Designing a nanobody against ribosomal protein bS20

The surface this nanobody covers is helical, with an exposed phenylalanine, small residues such as serine, threonine and alanine, and charged side chains of both signs. It belongs to small ribosomal subunit protein bS20 from a Chloroflexota bacterium. Every structure and binding effect described here is predicted by computation, not measured.

Target sequence: MPAAKSMRVQRRRAARNRSVRSFVRTRVTAARSAIDQSPSDEATAESLRAAISALDVATRKGVIHRNQSSRKKSRLTKRLNKALAS

Starting nanobody: QVQLVESGGGLVQSGDSLRLSCTASGRTSSIDQMGWYRQAPGKRRELVADILRDGATLYADSVKGRFTISRDNTKDTVYLQMNSLKPEDTAVYYCNAINSRTGVQYWGKGTQVTVSS

Modelled complex:
Amino acid sequence: MPAAKSMRVQRRRAARNRSVRSFVRTRVTAARSAIDQSPSDEATAESLRAAISALDVATRKGVIHRNQSSRKKSRLTKRLNKALAS
Amino acid sequence: QVQLVESGGGLVQSGDSLRLSCTASGRTSSIDQMGWYRQAPGKRRELVADILRDGATLYADSVKGRFTISRDNTKDTVYLQMNSLKPEDTAVYYCNAINSRTGVQYWGKGTQVTVSS
Repeated sequence: MPAAKSMRVQRRRAARNRSVRSFVRTRVTAARSAIDQSPSDEATAESLRAAISALDVATRKGVIHRNQSSRKKSRLTKRLNKALAS
Repeated sequence: QVQLVESGGGLVQSGDSLRLSCTASGRTSSIDQMGWYRQAPGKRRELVADILRDGATLYADSVKGRFTISRDNTKDTVYLQMNSLKPEDTAVYYCNAINSRTGVQYWGKGTQVTVSS
């Protein structure tokens, strides 16, 4: 009845949340790797944008907390700026 | 050690549909995430859609509801169905693949999509 339907919805949401977290982690890892290897490449800047976009989407979906999202974006941006300042 | 080949680009009219394909070859078992990016003249490359191995998707706001990303893991192929195309969708569309453990990325050479009014 209501509890069974609620549990089915909760299980689908939990599975989607795990997948969204994996998506975000992958984009953050790729951005960090690109920054470390080729900070001045246009593709690196676009990888950073992709990571920021993924963090924003995950925040809107309630998968990650806004503070965590802001911290990860700030760390990536600072990492890029440091790599470019050589 | 992954090569990505895009296909399906072309010239279409506003309101038309187009389907892009991207096939990965090589050490594809290491690829966890695939997606589509685009770059219009004078603009920066932007995310269009991403898809995880388990089928979860992410879309840019500008294409949500019009574009659909899907993948066939048995063919190591990702698709982008583009409906209700607009002139602002005109761009080179690039396939992207990522090893999520190492962060190593692969990019295709791109396929041109031109939408005339």

Residues are numbered sequentially along each chain, without an antibody numbering scheme. Each mutant is made from, and compared with, the best design so far, called the template. Substitutions are always in the binder.

Mutant 1 carries Q33L in CDR1, where Gln33 rests against the target's Phe23 and Thr26. Predicted affinity is essentially unchanged, and the template stays. Leucine keeps those contacts and also reaches the target's Arg27, but the added contact brings no clear gain here.

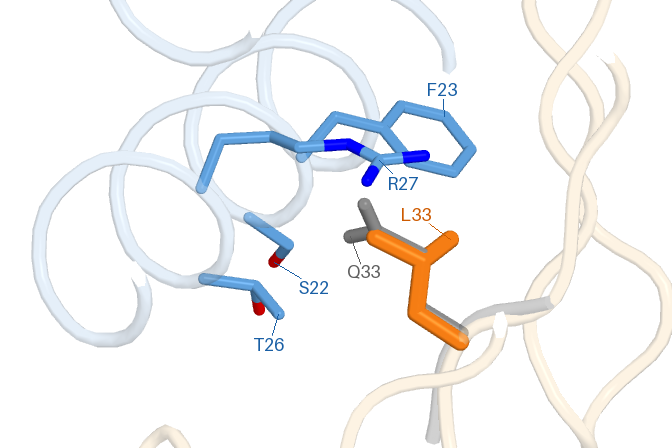
Q33L near the target's Ser22, Phe23, Thr26 and Arg27, with the old side chain gray, the new one orange and target residues blue. Dashes in these pictures mark polar contacts in a single prediction; the text goes by what most predictions agree on, which may be fewer bonds.

Mutant 2, Q33I, replaces the same glutamine over the target's Phe23 and Thr26 with a beta-branched side chain. The modelled interaction holds about level, so Gln33 remains. Isoleucine touches the same residues, which suggests that the glutamine amide is dispensable.

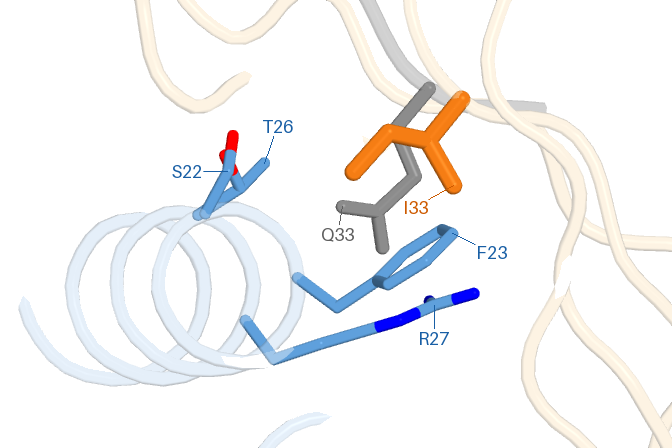
Q33I with the target's Ser22, Phe23, Thr26 and Arg27.

Mutant 3 makes S100L in CDR3, where Ser100 lies against the target's Thr26. It underperforms badly in silico and is discarded. The complex can no longer be modelled reliably, so the new contacts are unknown. Leucine may be too bulky for a place where serine already meets the helix.

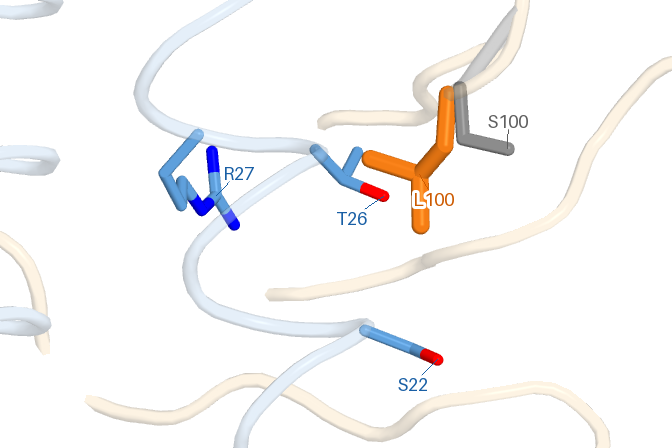
S100L laid onto the template's pose, beside the target's Ser22, Thr26 and Arg27.

Mutant 4 is I98D, at a CDR3 isoleucine that spans the target's Thr26, Arg27 and Ala30. Predicted affinity falls sharply, and Ile98 stays. No dependable binding arrangement emerges. Although an acid near Arg27 might seem attractive, aspartate probably sacrifices nonpolar contact and puts a charge where shedding water is costly.

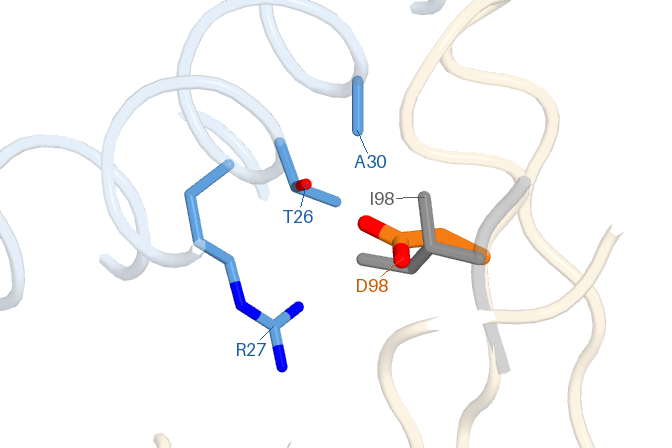
I98D superimposed on the template's pose, with the target's Thr26, Arg27 and Ala30.

Mutant 5 introduces Q105D in CDR3. Gln105 contacts the target's Ala30 and hydrogen-bonds to its Ser47. The modelled interaction gets weaker, and the substitution is dropped. The binder's placement becomes uncertain, but a plausible explanation is that the shorter, charged aspartate cannot both cover the alanine and reach the serine.

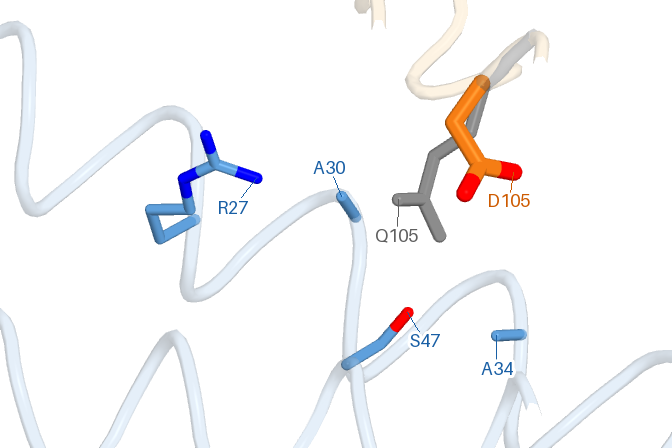
Q105D placed on the template's pose, near the target's Arg27, Ala30, Ala34 and Ser47.

Mutant 6 has L52I in CDR2, where Leu52 leans on the target's Phe23. It performs much like the template in silico and is not adopted. Isoleucine still meets the ring, while elsewhere the binder's Gln105 loses touch with the target's Ala30. Either isomer seems to supply enough nonpolar surface.

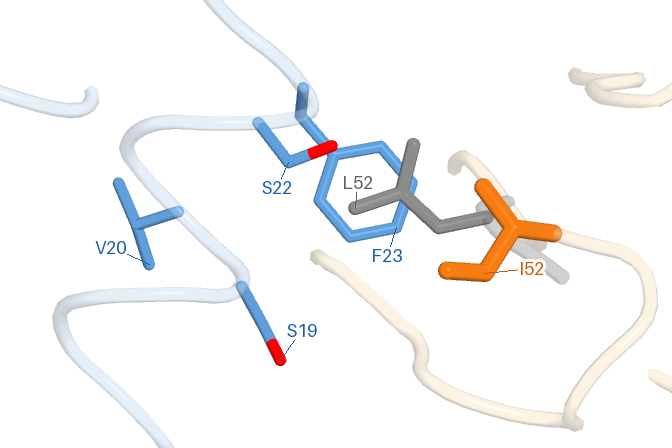
L52I with the target's Ser19, Val20, Ser22 and Phe23.

Mutant 7, Q33V, puts a smaller side chain in place of the glutamine touching the target's Phe23 and Thr26. Predicted affinity hardly moves, leaving the template as it is. Valine maintains both contacts, so in this background the position appears to accept several aliphatic shapes.

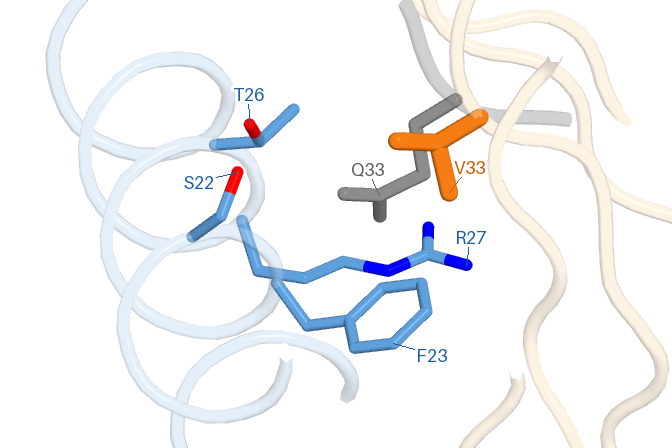
Q33V beside the target's Ser22, Phe23, Thr26 and Arg27.

Mutant 8 tests T102P in CDR3, where Thr102 only grazes the target's Thr29 and Ser33. The modelled interaction is about as strong as before, and threonine is retained. With proline, the backbone forms a hydrogen bond to Ser33. The loop evidently tolerates the ring, though it gains no clear advantage.

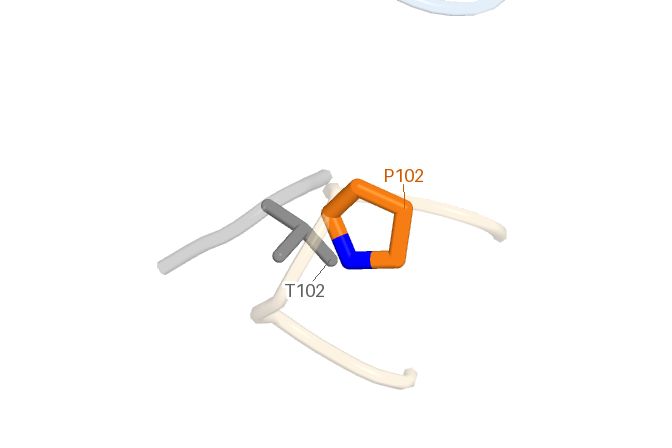
T102P, with no target residue close enough to be drawn.

Mutant 9 carries L58H in CDR2. Leu58 touches the target's Phe23 and Val57. Predicted affinity rises, and this mutant becomes the template. Histidine keeps Phe23 but gives up Val57, and the binder's Tyr37 loses contact with the target's Ala50. A flat, partly polar ring may suit the edge of the phenylalanine better than leucine does, although the lost contacts alone cannot explain a gain.

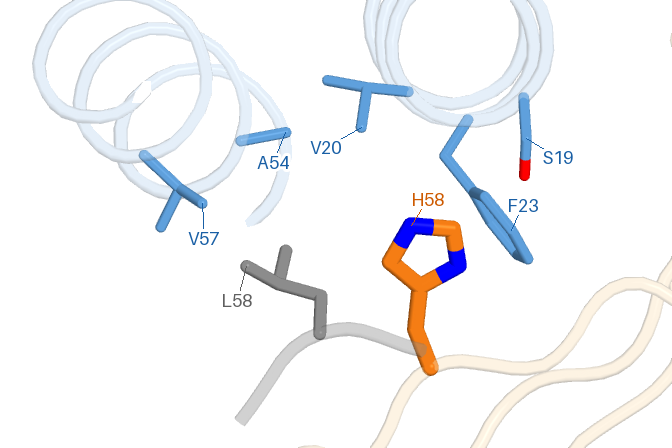
L58H with the target's Ser19, Val20, Phe23, Ala54 and Val57.

Mutant 10 makes N96H in CDR3. Asn96, hydrogen-bonded to the target's Arg27 in the starting design, only brushes it in the current template. The mutant outperforms that template in silico, and His96 is carried forward. Histidine is just as marginally in touch with Arg27, so the contacts do not account for the improvement.

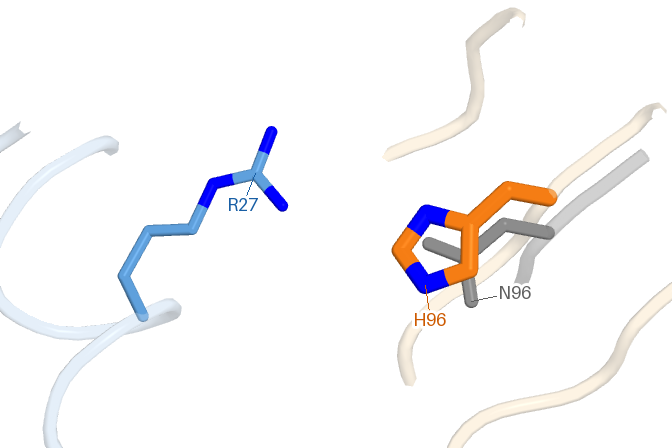
N96H beside the target's Arg27.

Mutant 11 applies Q33L to the template containing His58 and His96, where Gln33 still sits against the target's Phe23 and Thr26. The modelled interaction gets stronger, and Leu33 joins the template. Leucine again extends to Arg27. Elsewhere, the binder's Leu52 meets the target's Ser22, Asp54 hydrogen-bonds to Ser19, and Ile98 settles against Arg27, while the binder's Arg45 loses its packing and salt bridge with the target's Glu46. These shifts suggest a small reseating along the helix. Since the same substitution was neutral in mutant 1, its value appears to depend on one or both histidines.

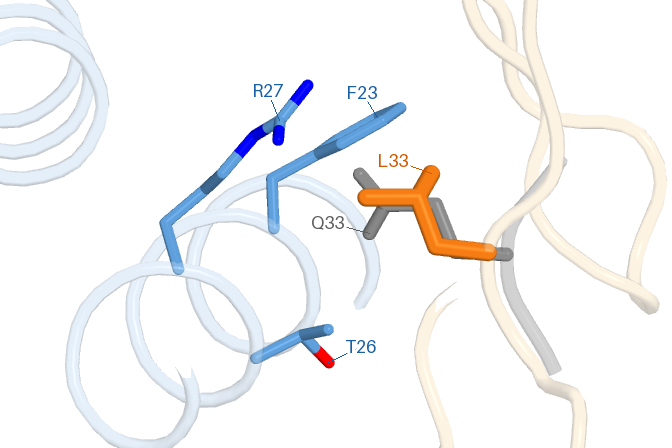
Q33L in the later template, with the target's Phe23, Thr26 and Arg27.

Mutant 12 is T102G. In this template the backbone of Thr102 hydrogen-bonds to the target's Ser33. Predicted affinity falls, so threonine stays. The backbone bond survives, and the binder's Asp32 even gains a hydrogen bond to the target's Thr26. The cost may lie within the loop, which glycine would leave more flexible than either threonine or proline.

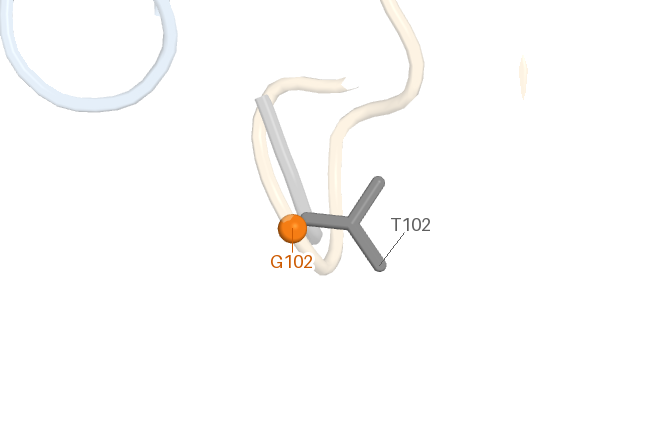
T102G, with no target residue near enough to appear.

Mutant 13 introduces T57A in CDR2, where Thr57 has only a glancing contact with the target's Phe23. It outperforms the template in silico and takes its place. Alanine makes no persistent target contact, and the binder's Leu52 moves off the target's Ser22. The benefit is presumably indirect, perhaps through how CDR2 sits, and the contacts leave it unexplained.

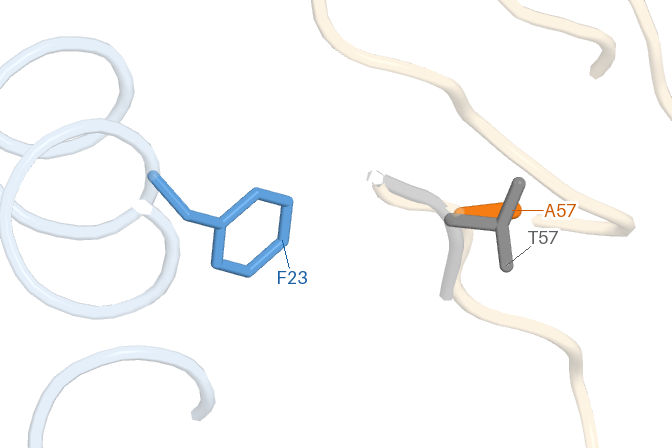
T57A near the target's Phe23.

Mutant 14 has D50P in CDR2. Asp50 lies against the target's Phe23 and forms a salt bridge with its Arg27. The modelled interaction gets much weaker, and Asp50 is kept. No trustworthy complex is predicted. Proline removes the arginine's charge partner and may also distort the binder's strand, and this mutant cannot separate the two effects.

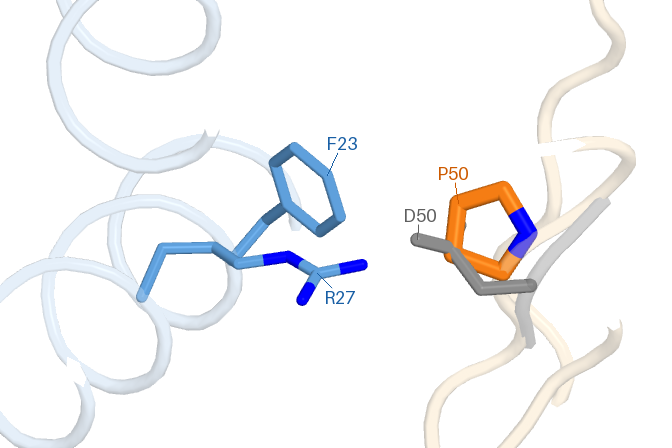
D50P laid onto the template's pose, with the target's Phe23 and Arg27.

Mutant 15, I98V, trims a methyl group from the isoleucine covering the target's Thr26, Arg27 and Ala30. It underperforms in silico and is set aside. Valine touches only Thr26. Taken with I98D, this suggests that the position needs both nonpolar character and enough length to reach across the helix surface.

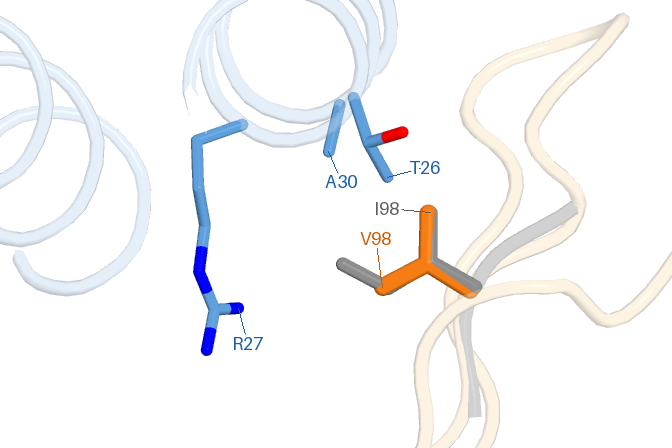
I98V with the target's Thr26, Arg27 and Ala30.

Mutant 16 tests T102H, with Thr102 now just skimming the target's Thr29 and Ser33. Predicted affinity drops steeply, and the template is unchanged. His102 makes a backbone hydrogen bond to Ser33, and the binder's Leu52 regains the target's Ser22. Neither explains the loss, though the large ring may be awkward for the loop. That backbone bond has now accompanied both neutral and unfavorable predictions, making it a poor guide.

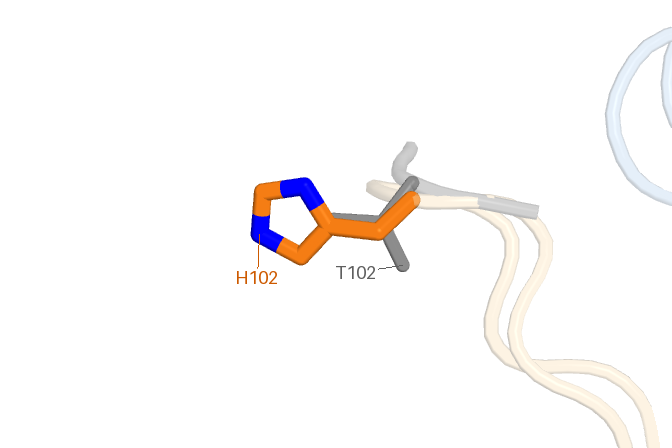
T102H, with no target residue within drawing range.

Mutant 17 revisits L52I, now that Leu52 contacts the target's Ser19 as well as Phe23. The modelled interaction stays about the same, and leucine remains. Isoleucine preserves both contacts, and the binder's Asp32 adds a hydrogen bond to the target's Ser22. Unlike Q33L, this substitution is neutral in both backgrounds.

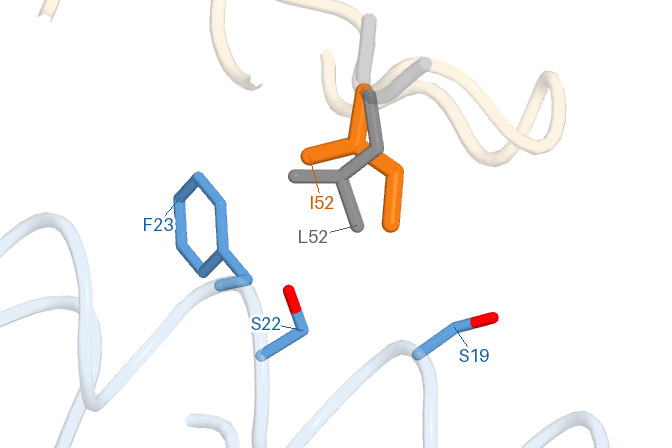
L52I in the later template, beside the target's Ser19, Ser22 and Phe23.

Mutant 18 carries T102I, at the threonine lying loosely beside the target's Thr29 and Ser33. It underperforms by a wide margin in silico and is not kept. Isoleucine is equally peripheral, so the contacts offer no explanation. Across the substitutions here, one reading is that the loop prefers a compact residue that restrains its backbone, as threonine and proline do.

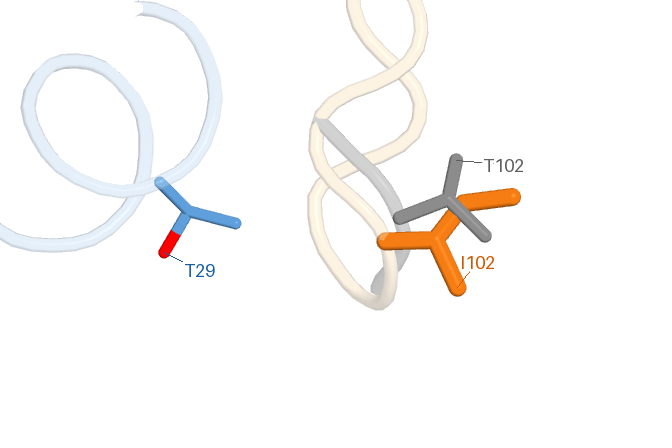
T102I near the target's Thr29.

The best design overall is mutant 13, which combines Q33L, T57A, L58H and N96H. Its predicted affinity is far higher than the starting nanobody's, and its interface is modelled with confidence.

Final nanobody: QVQLVESGGGLVQSGDSLRLSCTASGRTSSIDLMGWYRQAPGKRRELVADILRDGAAHYADSVKGRFTISRDNTKDTVYLQMNSLKPEDTAVYYCHAINSRTGVQYWGKGTQVTVSS

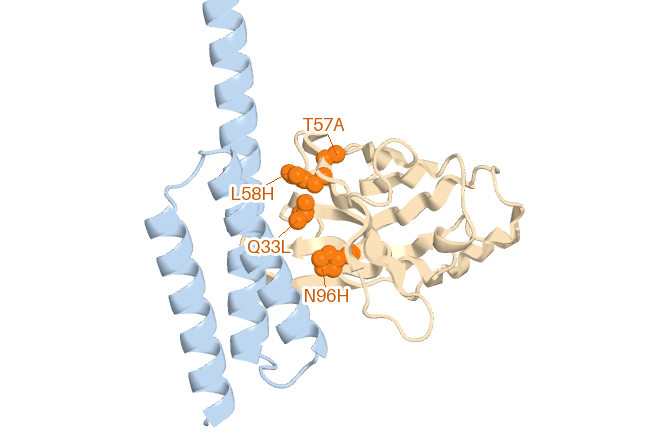
The final complex, with the target pale blue, the binder pale orange and side chains that differ from the start as orange spheres.

What the predictions favor on this target is close coverage of its Phe23, Thr26, Arg27 and Ala30. The binder surrounds Phe23 with Leu33, Asp50, Leu52 and His58. Position 52 accepts leucine or isoleucine, position 58 does better with histidine than leucine, and leucine at 33 helps once His58 and His96 are present. Position 98 needs the nonpolar reach of isoleucine across Thr26, Arg27 and Ala30. His96 and Ala57 are also favored, despite making little or no target contact.

Polar partners complete the modelled interface. The target's Arg27 takes a salt bridge from the binder's Asp50 and a hydrogen bond from Tyr37, while the target's Ser47 and Ser19 hydrogen-bond to the binder's Gln105 and Asp54, respectively. In the final model the binder's Arg45 again pairs with the target's Glu46, and its Arg44 lies near the like-charged Arg49, though neither binder arginine was varied.

The predictions argue against aspartate at binder positions 98 and 105, valine at 98, proline at 50 and leucine at 100. They also favor keeping the compact threonine at 102, where glycine, histidine and isoleucine all lower predicted affinity even though the position hardly meets the target.